# Side-chain replacements in a minibinder against a betaproteobacterial phosphoribosyltransferase domain

The target is a phosphoribosyltransferase domain-containing protein from Betaproteobacteria, and the sequence used here may represent just one domain of it.

Target sequence: MNFPQLLKLTDTLALKIKASGFQADAIVALTRGGWIPARLLSDGLGIRELLSIGLRYSDARRTDLVAYSLPDPMPTARKLLLVEDCLESGRSLQEAKRLLEAAGNEVRTASLYITRQTMTAPDYHVIAVATPPTFPWERPAPKP

The starting design is a 67-residue helical minibinder: GMTKEEFLDMALELAVDYFKHKGENEEEDIVEMVSDLLEFAPETFEVKEEVTEEDIEELIEKVRAQL

Computed backbone of the complex, before any changes:
Amino acid sequence: MNFPQLLKLTDTLALKIKASGFQADAIVALTRGGWIPARLLSDGLGIRELLSIGLRYSDARRTDLVAYSLPDPMPTARKLLLVEDCLESGRSLQEAKRLLEAAGNEVRTASLYITRQTMTAPDYHVIAVATPPTFPWERPAPKP
Amino acid sequence: GMTKEEFLDMALELAVDYFKHKGENEEEDIVEMVSDLLEFAPETFEVKEEVTEEDIEELIEKVRAQL
Repeated sequence: MNFPQLLKLTDTLALKIKASGFQADAIVALTRGGWIPARLLSDGLGIRELLSIGLRYSDARRTDLVAYSLPDPMPTARKLLLVEDCLESGRSLQEAKRLLEAAGNEVRTASLYITRQTMTAPDYHVIAVATPPTFPWERPAPKP
Repeated sequence: GMTKEEFLDMALELAVDYFKHKGENEEEDIVEMVSDLLEFAPETFEVKEEVTEEDIEELIEKVRAQL
């Protein structure tokens, strides 16, 4: 996929969020893939505060997610829009949601894509696909 | 991680495509988008080299030249 396609999807996602009436105070990007979609949504929704959460599995068995990056300070008592580019299982998005809710926030979730592997749909998405697209920030560098 | 060259090429492509998509390219908006990308996204994408203020200024000029 390319940036013109991304921009169209992000506009559509913004319209769906507006139509729901949810008025977030801040947007939280689930990094790494969520950052660019979240930055684009901030313009589309007029929400200037952009935060990020980074999660990774702590082991090769992929059983425990741990945060390697959290907002400092963690938001509390806020309305938050948590954004990812594409949901595979959705476990990372749900763990990020849990962390934000545990801090006393109201959280809605958004992603451009969901897949057949997605166990829990986000509150907002644009397209369901069989396999995840390759985003511009995921292009591998040529190996020597 | 990505190289600095790869990151700056991607940021240029995104910024140009964004402003062409919106049909608006006020100078303040270009500076804000480029600054946000180059200030915050390198850490996110684990860019291997430090992105400098000179890189920001050069990218702003490159974006303007293509719009």

The site is mostly helical. It includes the target's nonpolar Phe3, Pro4, Leu7, Trp35, Ile36, Leu40 and Trp137 and its charged Lys8, Asp11, Arg39 and Asp43, with loops contributing Thr31, Arg32 and Arg48. The binder meets this surface through its first two helices.

All structures and binding changes described here are computed, and none is measured experimentally. Each variant is made from, and compared with, the best design so far, called the parent sequence.

## H21N/M33Y

This pair is predicted to impair binding severely. In the parent sequence, His21 on helix 1 rests against the target's Leu7 and Lys8 and hydrogen-bonds to its Asp11, while Met33 on helix 2 lies along the target's Arg39. Asparagine shortens the first side chain, and tyrosine makes the second bulkier and more polar. The variant has no reliable placement on the target, and either replacement could be responsible.

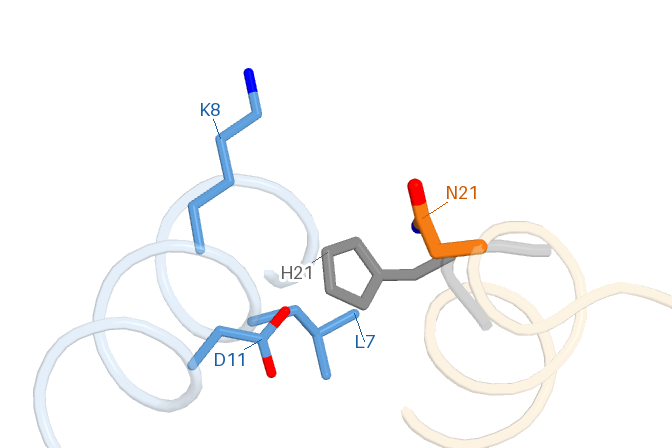
H21N overlaid on the earlier pose near target Leu7, Lys8 and Asp11, with the old side chain gray, the new one orange and target residues blue. Only one of the repeated predictions is pictured each time, with dashes for its possible hydrogen bonds; the discussion ignores those that don't recur across predictions.

## D36A/F45K

The variant scores far below the parent sequence. On helix 2, the binder's Asp36 forms a salt bridge with the target's Arg39, and Phe45 covers the target's Ile36 and Trp137. Alanine cannot pair with arginine, and lysine brings a charge to a nonpolar surface. Both changes are plausibly costly, but no dependable complex emerges to tell them apart.

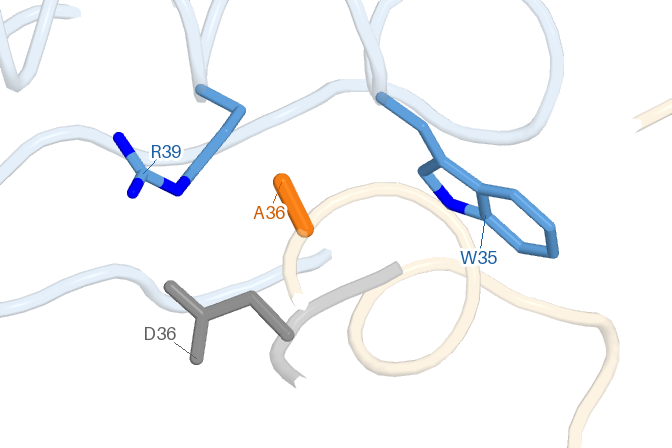
D36A beside target Trp35 and Arg39.

## D36E

D36E alone is computed to be strongly unfavorable. Glutamate keeps the charge with which the binder's Asp36 pairs with target Arg39 and adds just one methylene, yet the docking becomes uncertain. The shorter side chain may suit the spacing better, although there are no trustworthy new contacts to confirm this.

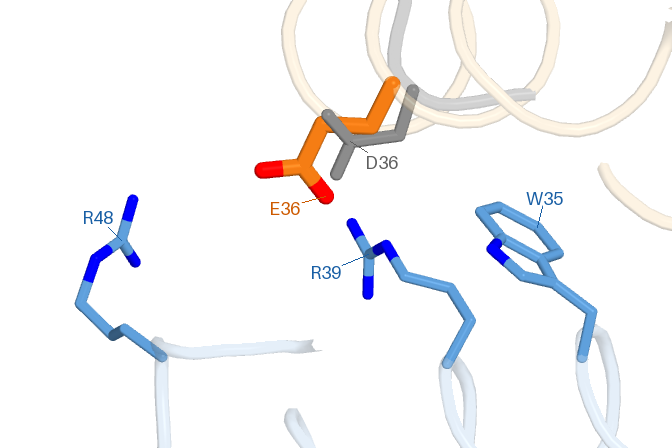
D36E overlaid on the earlier pose near target Trp35, Arg39 and Arg48.

## M33F

M33F is predicted to improve binding. Where the binder's Met33 touches only target Arg39, phenylalanine reaches Leu40 as well. A flat, rigid ring can lie along an arginine side chain while covering a neighboring leucine, which probably explains the gain. This variant becomes the parent sequence.

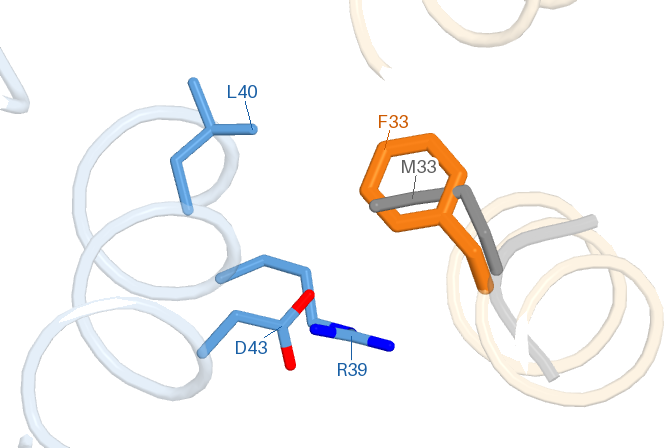
M33F among target Arg39, Leu40 and Asp43.

## F45K

On its own, F45K scores far below the parent sequence. The binder's Phe45 sits against target Arg32, Ile36 and Trp137, whereas lysine finds no lasting partner. Its neighbors also rearrange: binder Thr44 leaves target Thr31 and Arg32, which binder Pro42 and Glu43 take up, and binder Phe40 reaches target Leu50. The ring appears to anchor this end of helix 2, and the new contacts do not make up for it.

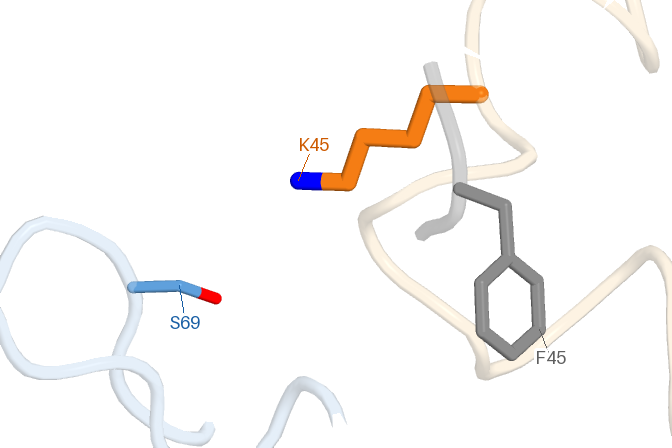
F45K near target Ser69, with the old binder overlaid on the new pose.

## Y18M

This replacement is computed to be unfavorable. Tyr18, on the binder's helix 1, spans target Leu7 and Leu40 and hydrogen-bonds to Asp43. Methionine retains only the Leu7 contact. The position seems to call for a side chain that can both cover the leucines and offer a polar group to the aspartate.

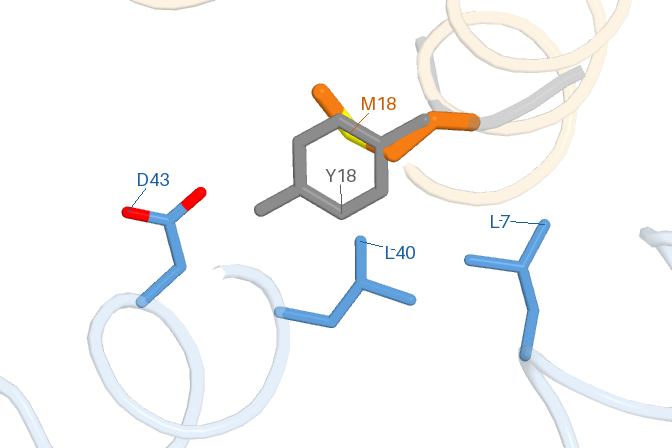
Y18M with target Leu7, Leu40 and Asp43.

## L14F/T44E

Together these replacements are predicted to impair binding. The binder's Leu14 on helix 1 fits against target Phe3 and Ile36, and phenylalanine extends to Leu6 and Leu40 too, but binder Phe33 loses its own contact with Leu40. On helix 2, the change from Thr44 to glutamate keeps target Thr31 and trades Arg32 for Trp35. The larger ring may crowd the interface, though the glutamate could equally carry the cost.

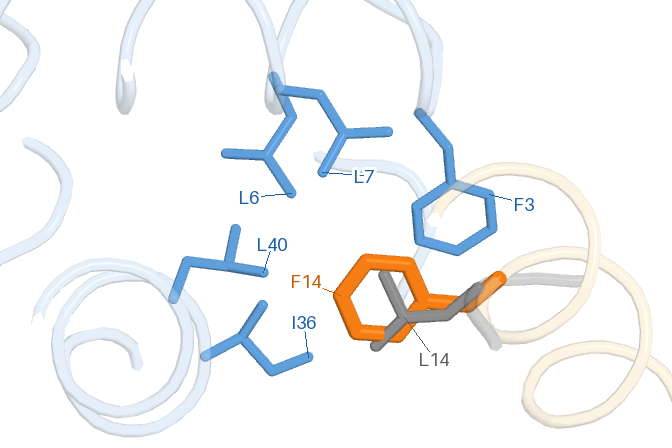
L14F among target Phe3, Leu6, Leu7, Ile36 and Leu40.

## L37M/F40E

The computed effect is highly unfavorable. Leu37 and Phe40 on the binder's helix 2 both lean on target Trp35, and the variant has no well-defined binding mode. Methionine preserves nonpolar character, whereas glutamate puts a charge where a ring meets the indole, making F40E the likelier cause on chemical grounds.

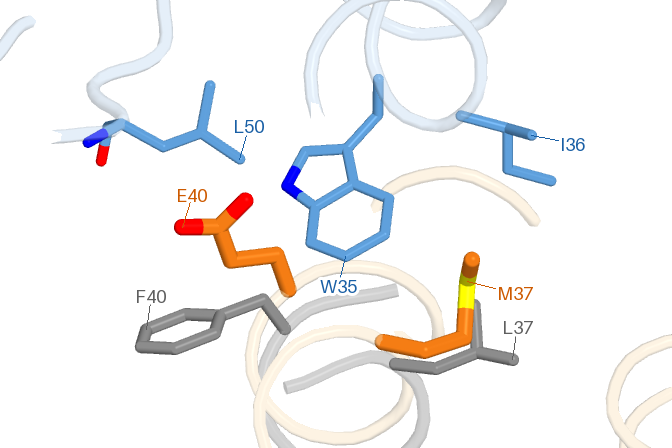
L37M/F40E overlaid on the earlier pose near target Trp35, Ile36 and Leu50.

## E6F/L14Q

This variant falls far below the parent sequence in predicted binding. Glu6, early in the binder's helix 1, touches the target's loop residue Ala141, and Leu14 lies against target Phe3 and Ile36. An amide on that nonpolar patch could be expensive to bury. However, the variant cannot be placed with confidence, and the added phenylalanine may also contribute.

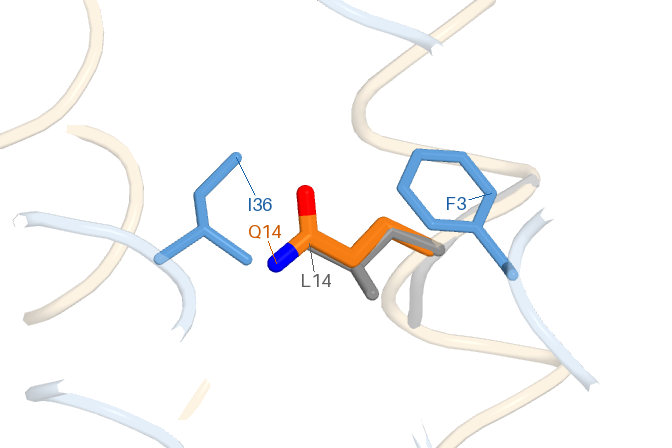
L14Q overlaid on the earlier pose near target Phe3 and Ile36.

## L37M

L37M alone is computed to be essentially neutral. Methionine rests on target Trp35 as the binder's Leu37 does, so either nonpolar side chain seems adequate. This points to F40E as the main problem in L37M/F40E. With no gain, the parent sequence keeps leucine.

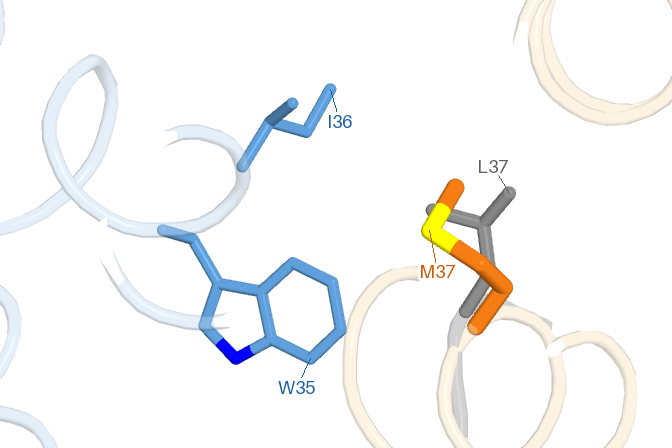
L37M beside target Trp35 and Ile36.

## D17K/F33I

A large loss of binding is predicted for this pair. The binder's Asp17 on helix 1 touches target Phe3 and Pro4, and Phe33 spans target Arg39 and Leu40. Lysine reverses the charge at one position, while the shorter, branched isoleucine may lack the reach needed at the other. No credible pose remains, leaving the cause unresolved.

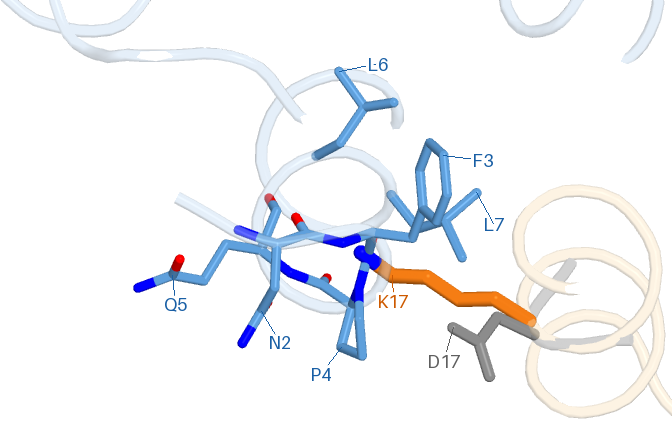
D17K overlaid on the earlier pose near target residues Asn2 through Leu7.

## D17Q/Y18K

These replacements are computed to be favorable. The binder's Gln17 keeps the contacts of aspartate with target Phe3 and Pro4, without holding a charge against them. Lys18 still covers target Leu7 and Leu40 and turns tyrosine's hydrogen bond with Asp43 into a salt bridge. Unlike methionine, lysine supplies both a hydrocarbon stem and a polar tip. The gain cannot be assigned to one replacement, and both enter the parent sequence.

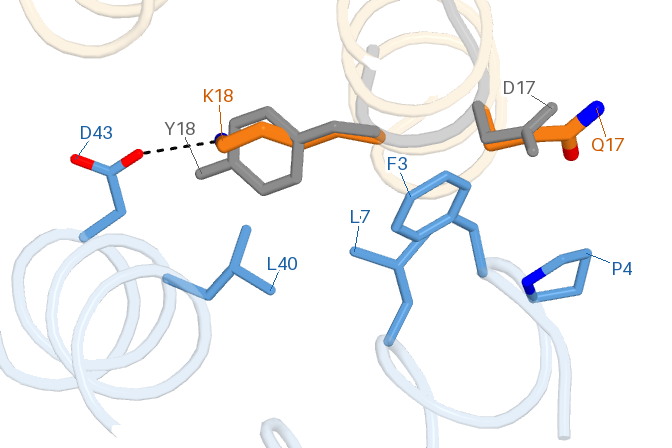
D17Q/Y18K with target Phe3, Pro4, Leu7, Leu40 and Asp43.

## F33Y

F33Y is predicted to impair binding sharply. It adds only a hydroxyl to the binder ring that lies on target Arg39 and Leu40, yet a convincing complex no longer forms. The hydroxyl may lack room or a hydrogen-bonding partner. Tyrosine here could also account for the H21N/M33Y result, though that does not clear asparagine.

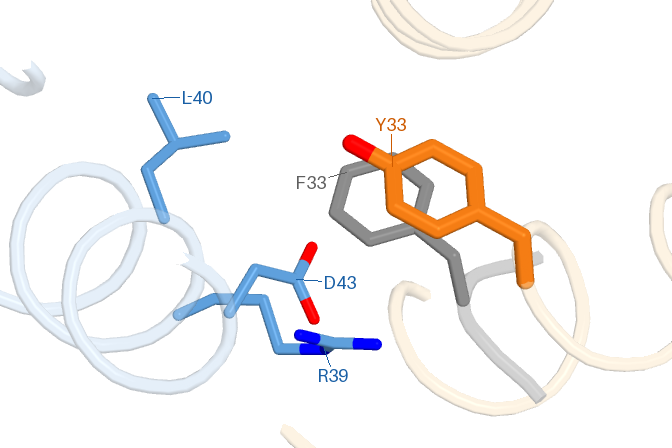
F33Y near target Arg39, Leu40 and Asp43.

## D36E/F45T

The variant scores below the parent sequence. This time the binder's Glu36 holds the salt bridge to target Arg39, so glutamate can make that pairing. Thr45 keeps none of phenylalanine's contacts with target Ile36 and Trp137, and binder Thr44 slips off target Thr31, while binder Met2 picks up Trp137. The missing ring is a likely cost. The contacts do not explain why the drop is milder than for D36E alone in the starting design.

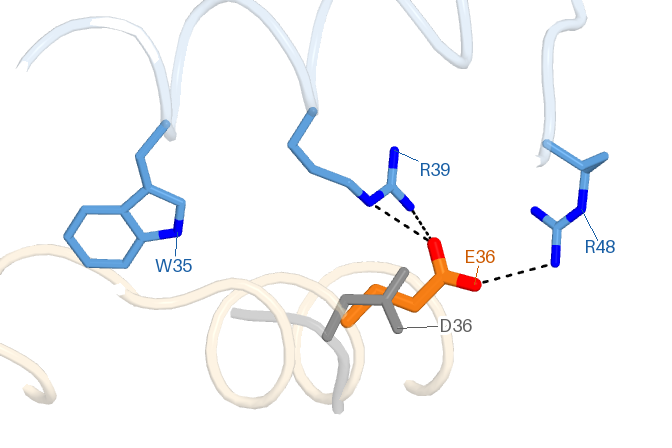
D36E with target Trp35, Arg39 and Arg48.

## L14I

This swap of isomers is computed to be unfavorable. The binder's Ile14 keeps target Phe3 but loses Ile36, and binder Lys18 comes away from target Leu7. Isoleucine branches closer to the backbone than leucine does, so shape appears to matter here as well as hydrophobicity.

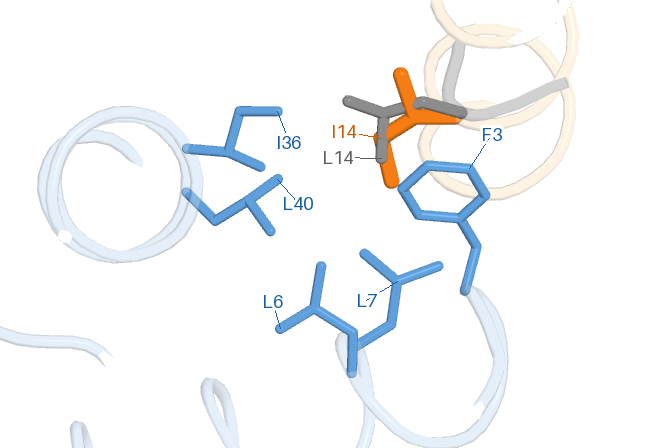
L14I among target Phe3, Leu6, Leu7, Ile36 and Leu40.

## L14F/E32D

The combination is predicted to impair binding, despite adding contacts. The binder's Phe14 again reaches target Leu6 and Leu40 in addition to Phe3 and Ile36. On helix 2, Glu32 only grazes target Arg39, whereas Asp32 forms a salt bridge with target Arg48. Binder Asp36 gains target Trp35, and binder Thr44 loses target Thr31. Both variants containing L14F score lower, which suggests that the ring is too large, although it is never tested alone.

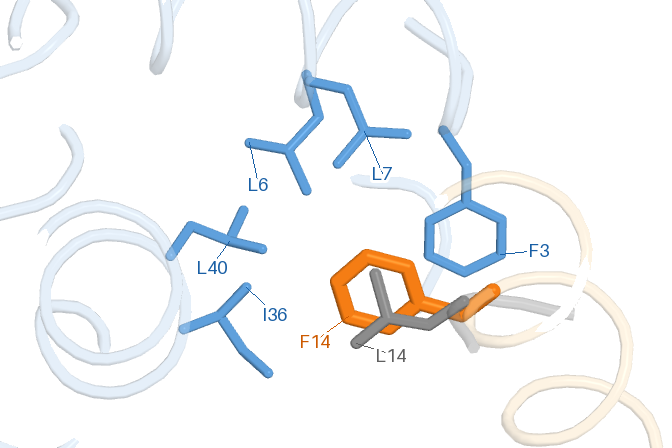
L14F surrounded by target Phe3, Leu6, Leu7, Ile36 and Leu40.

## H21Y/T44A

This variant scores above the parent sequence, in which the binder's His21 no longer makes a persistent contact. The longer Tyr21 recovers the packing on target Leu7 and Lys8 and the hydrogen bond to Asp11. Ala44 keeps target Thr31 and exchanges Arg32 for Trp35, while binder Phe45 gains target Arg32 and binder Met10 gains target Ile36. Tyrosine's reach and a closer fit around the small alanine may both help. The pair is carried into the parent sequence.

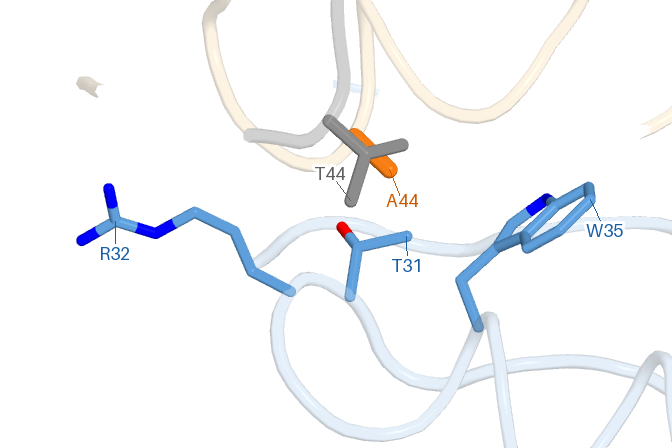
T44A with target Thr31, Arg32 and Trp35.

## E5D/Y21N

These replacements are computed to be strongly unfavorable. The binder's Glu5 on helix 1 only brushes target Lys143, and aspartate makes no stable contact. Asn21 gives up all of tyrosine's interactions with target Leu7, Lys8 and Asp11. That greater loss makes Y21N the more probable cause, in keeping with the earlier variant carrying asparagine here.

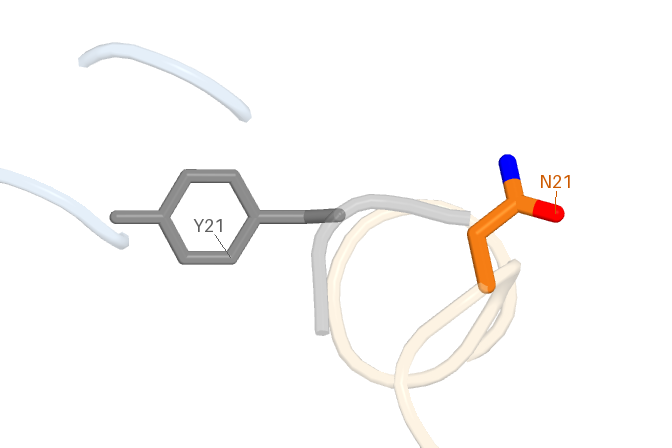
Y21N, with the old binder overlaid on the new pose and no target residue close enough to be drawn.

## The resulting design

The best design carries D17Q/Y18K/H21Y/M33F/T44A. It scores far above the starting design, and its interface is predicted with confidence.

Final sequence: GMTKEEFLDMALELAVQKFKYKGENEEEDIVEFVSDLLEFAPEAFEVKEEVTEEDIEELIEKVRAQL

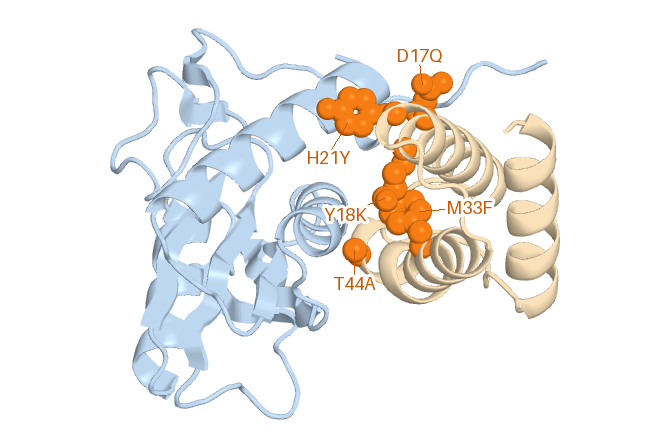
The whole complex, with the target pale blue, the binder pale orange and side chains that differ from the start as orange spheres.

## What this target wants from a binder

The predictions favor a well-fitted nonpolar core. On helix 1, binder Met10 and Leu14 cover target Phe3 and Ile36, and leucine does better at position 14 than any variant with isoleucine, phenylalanine or glutamine. On helix 2, phenylalanine is preferred at binder position 33 for target Arg39 and Leu40, at 40 for target Trp35, and at 45 for target Arg32, Ile36 and Trp137. Binder position 37 accepts leucine or methionine.

Around this core, the predictions favor polar groups with suitable reach: binder Lys18 for target Asp43, binder Tyr21 for target Asp11, and binder Asp36 for target Arg39. Neutral Gln17 and small Ala44 also belong to the best design, although they, like Lys18 and Tyr21, are supported only as parts of pairs.

The changes to avoid, by these predictions, are a hydroxyl on the ring at binder position 33, a charged or small polar residue at 45, and a purely nonpolar methionine at 18. Glutamate at 36 is also disfavored, as probably are glutamate at 40 and asparagine at 21. Even conservative replacements can be costly here, and extra contacts do not guarantee better predicted binding.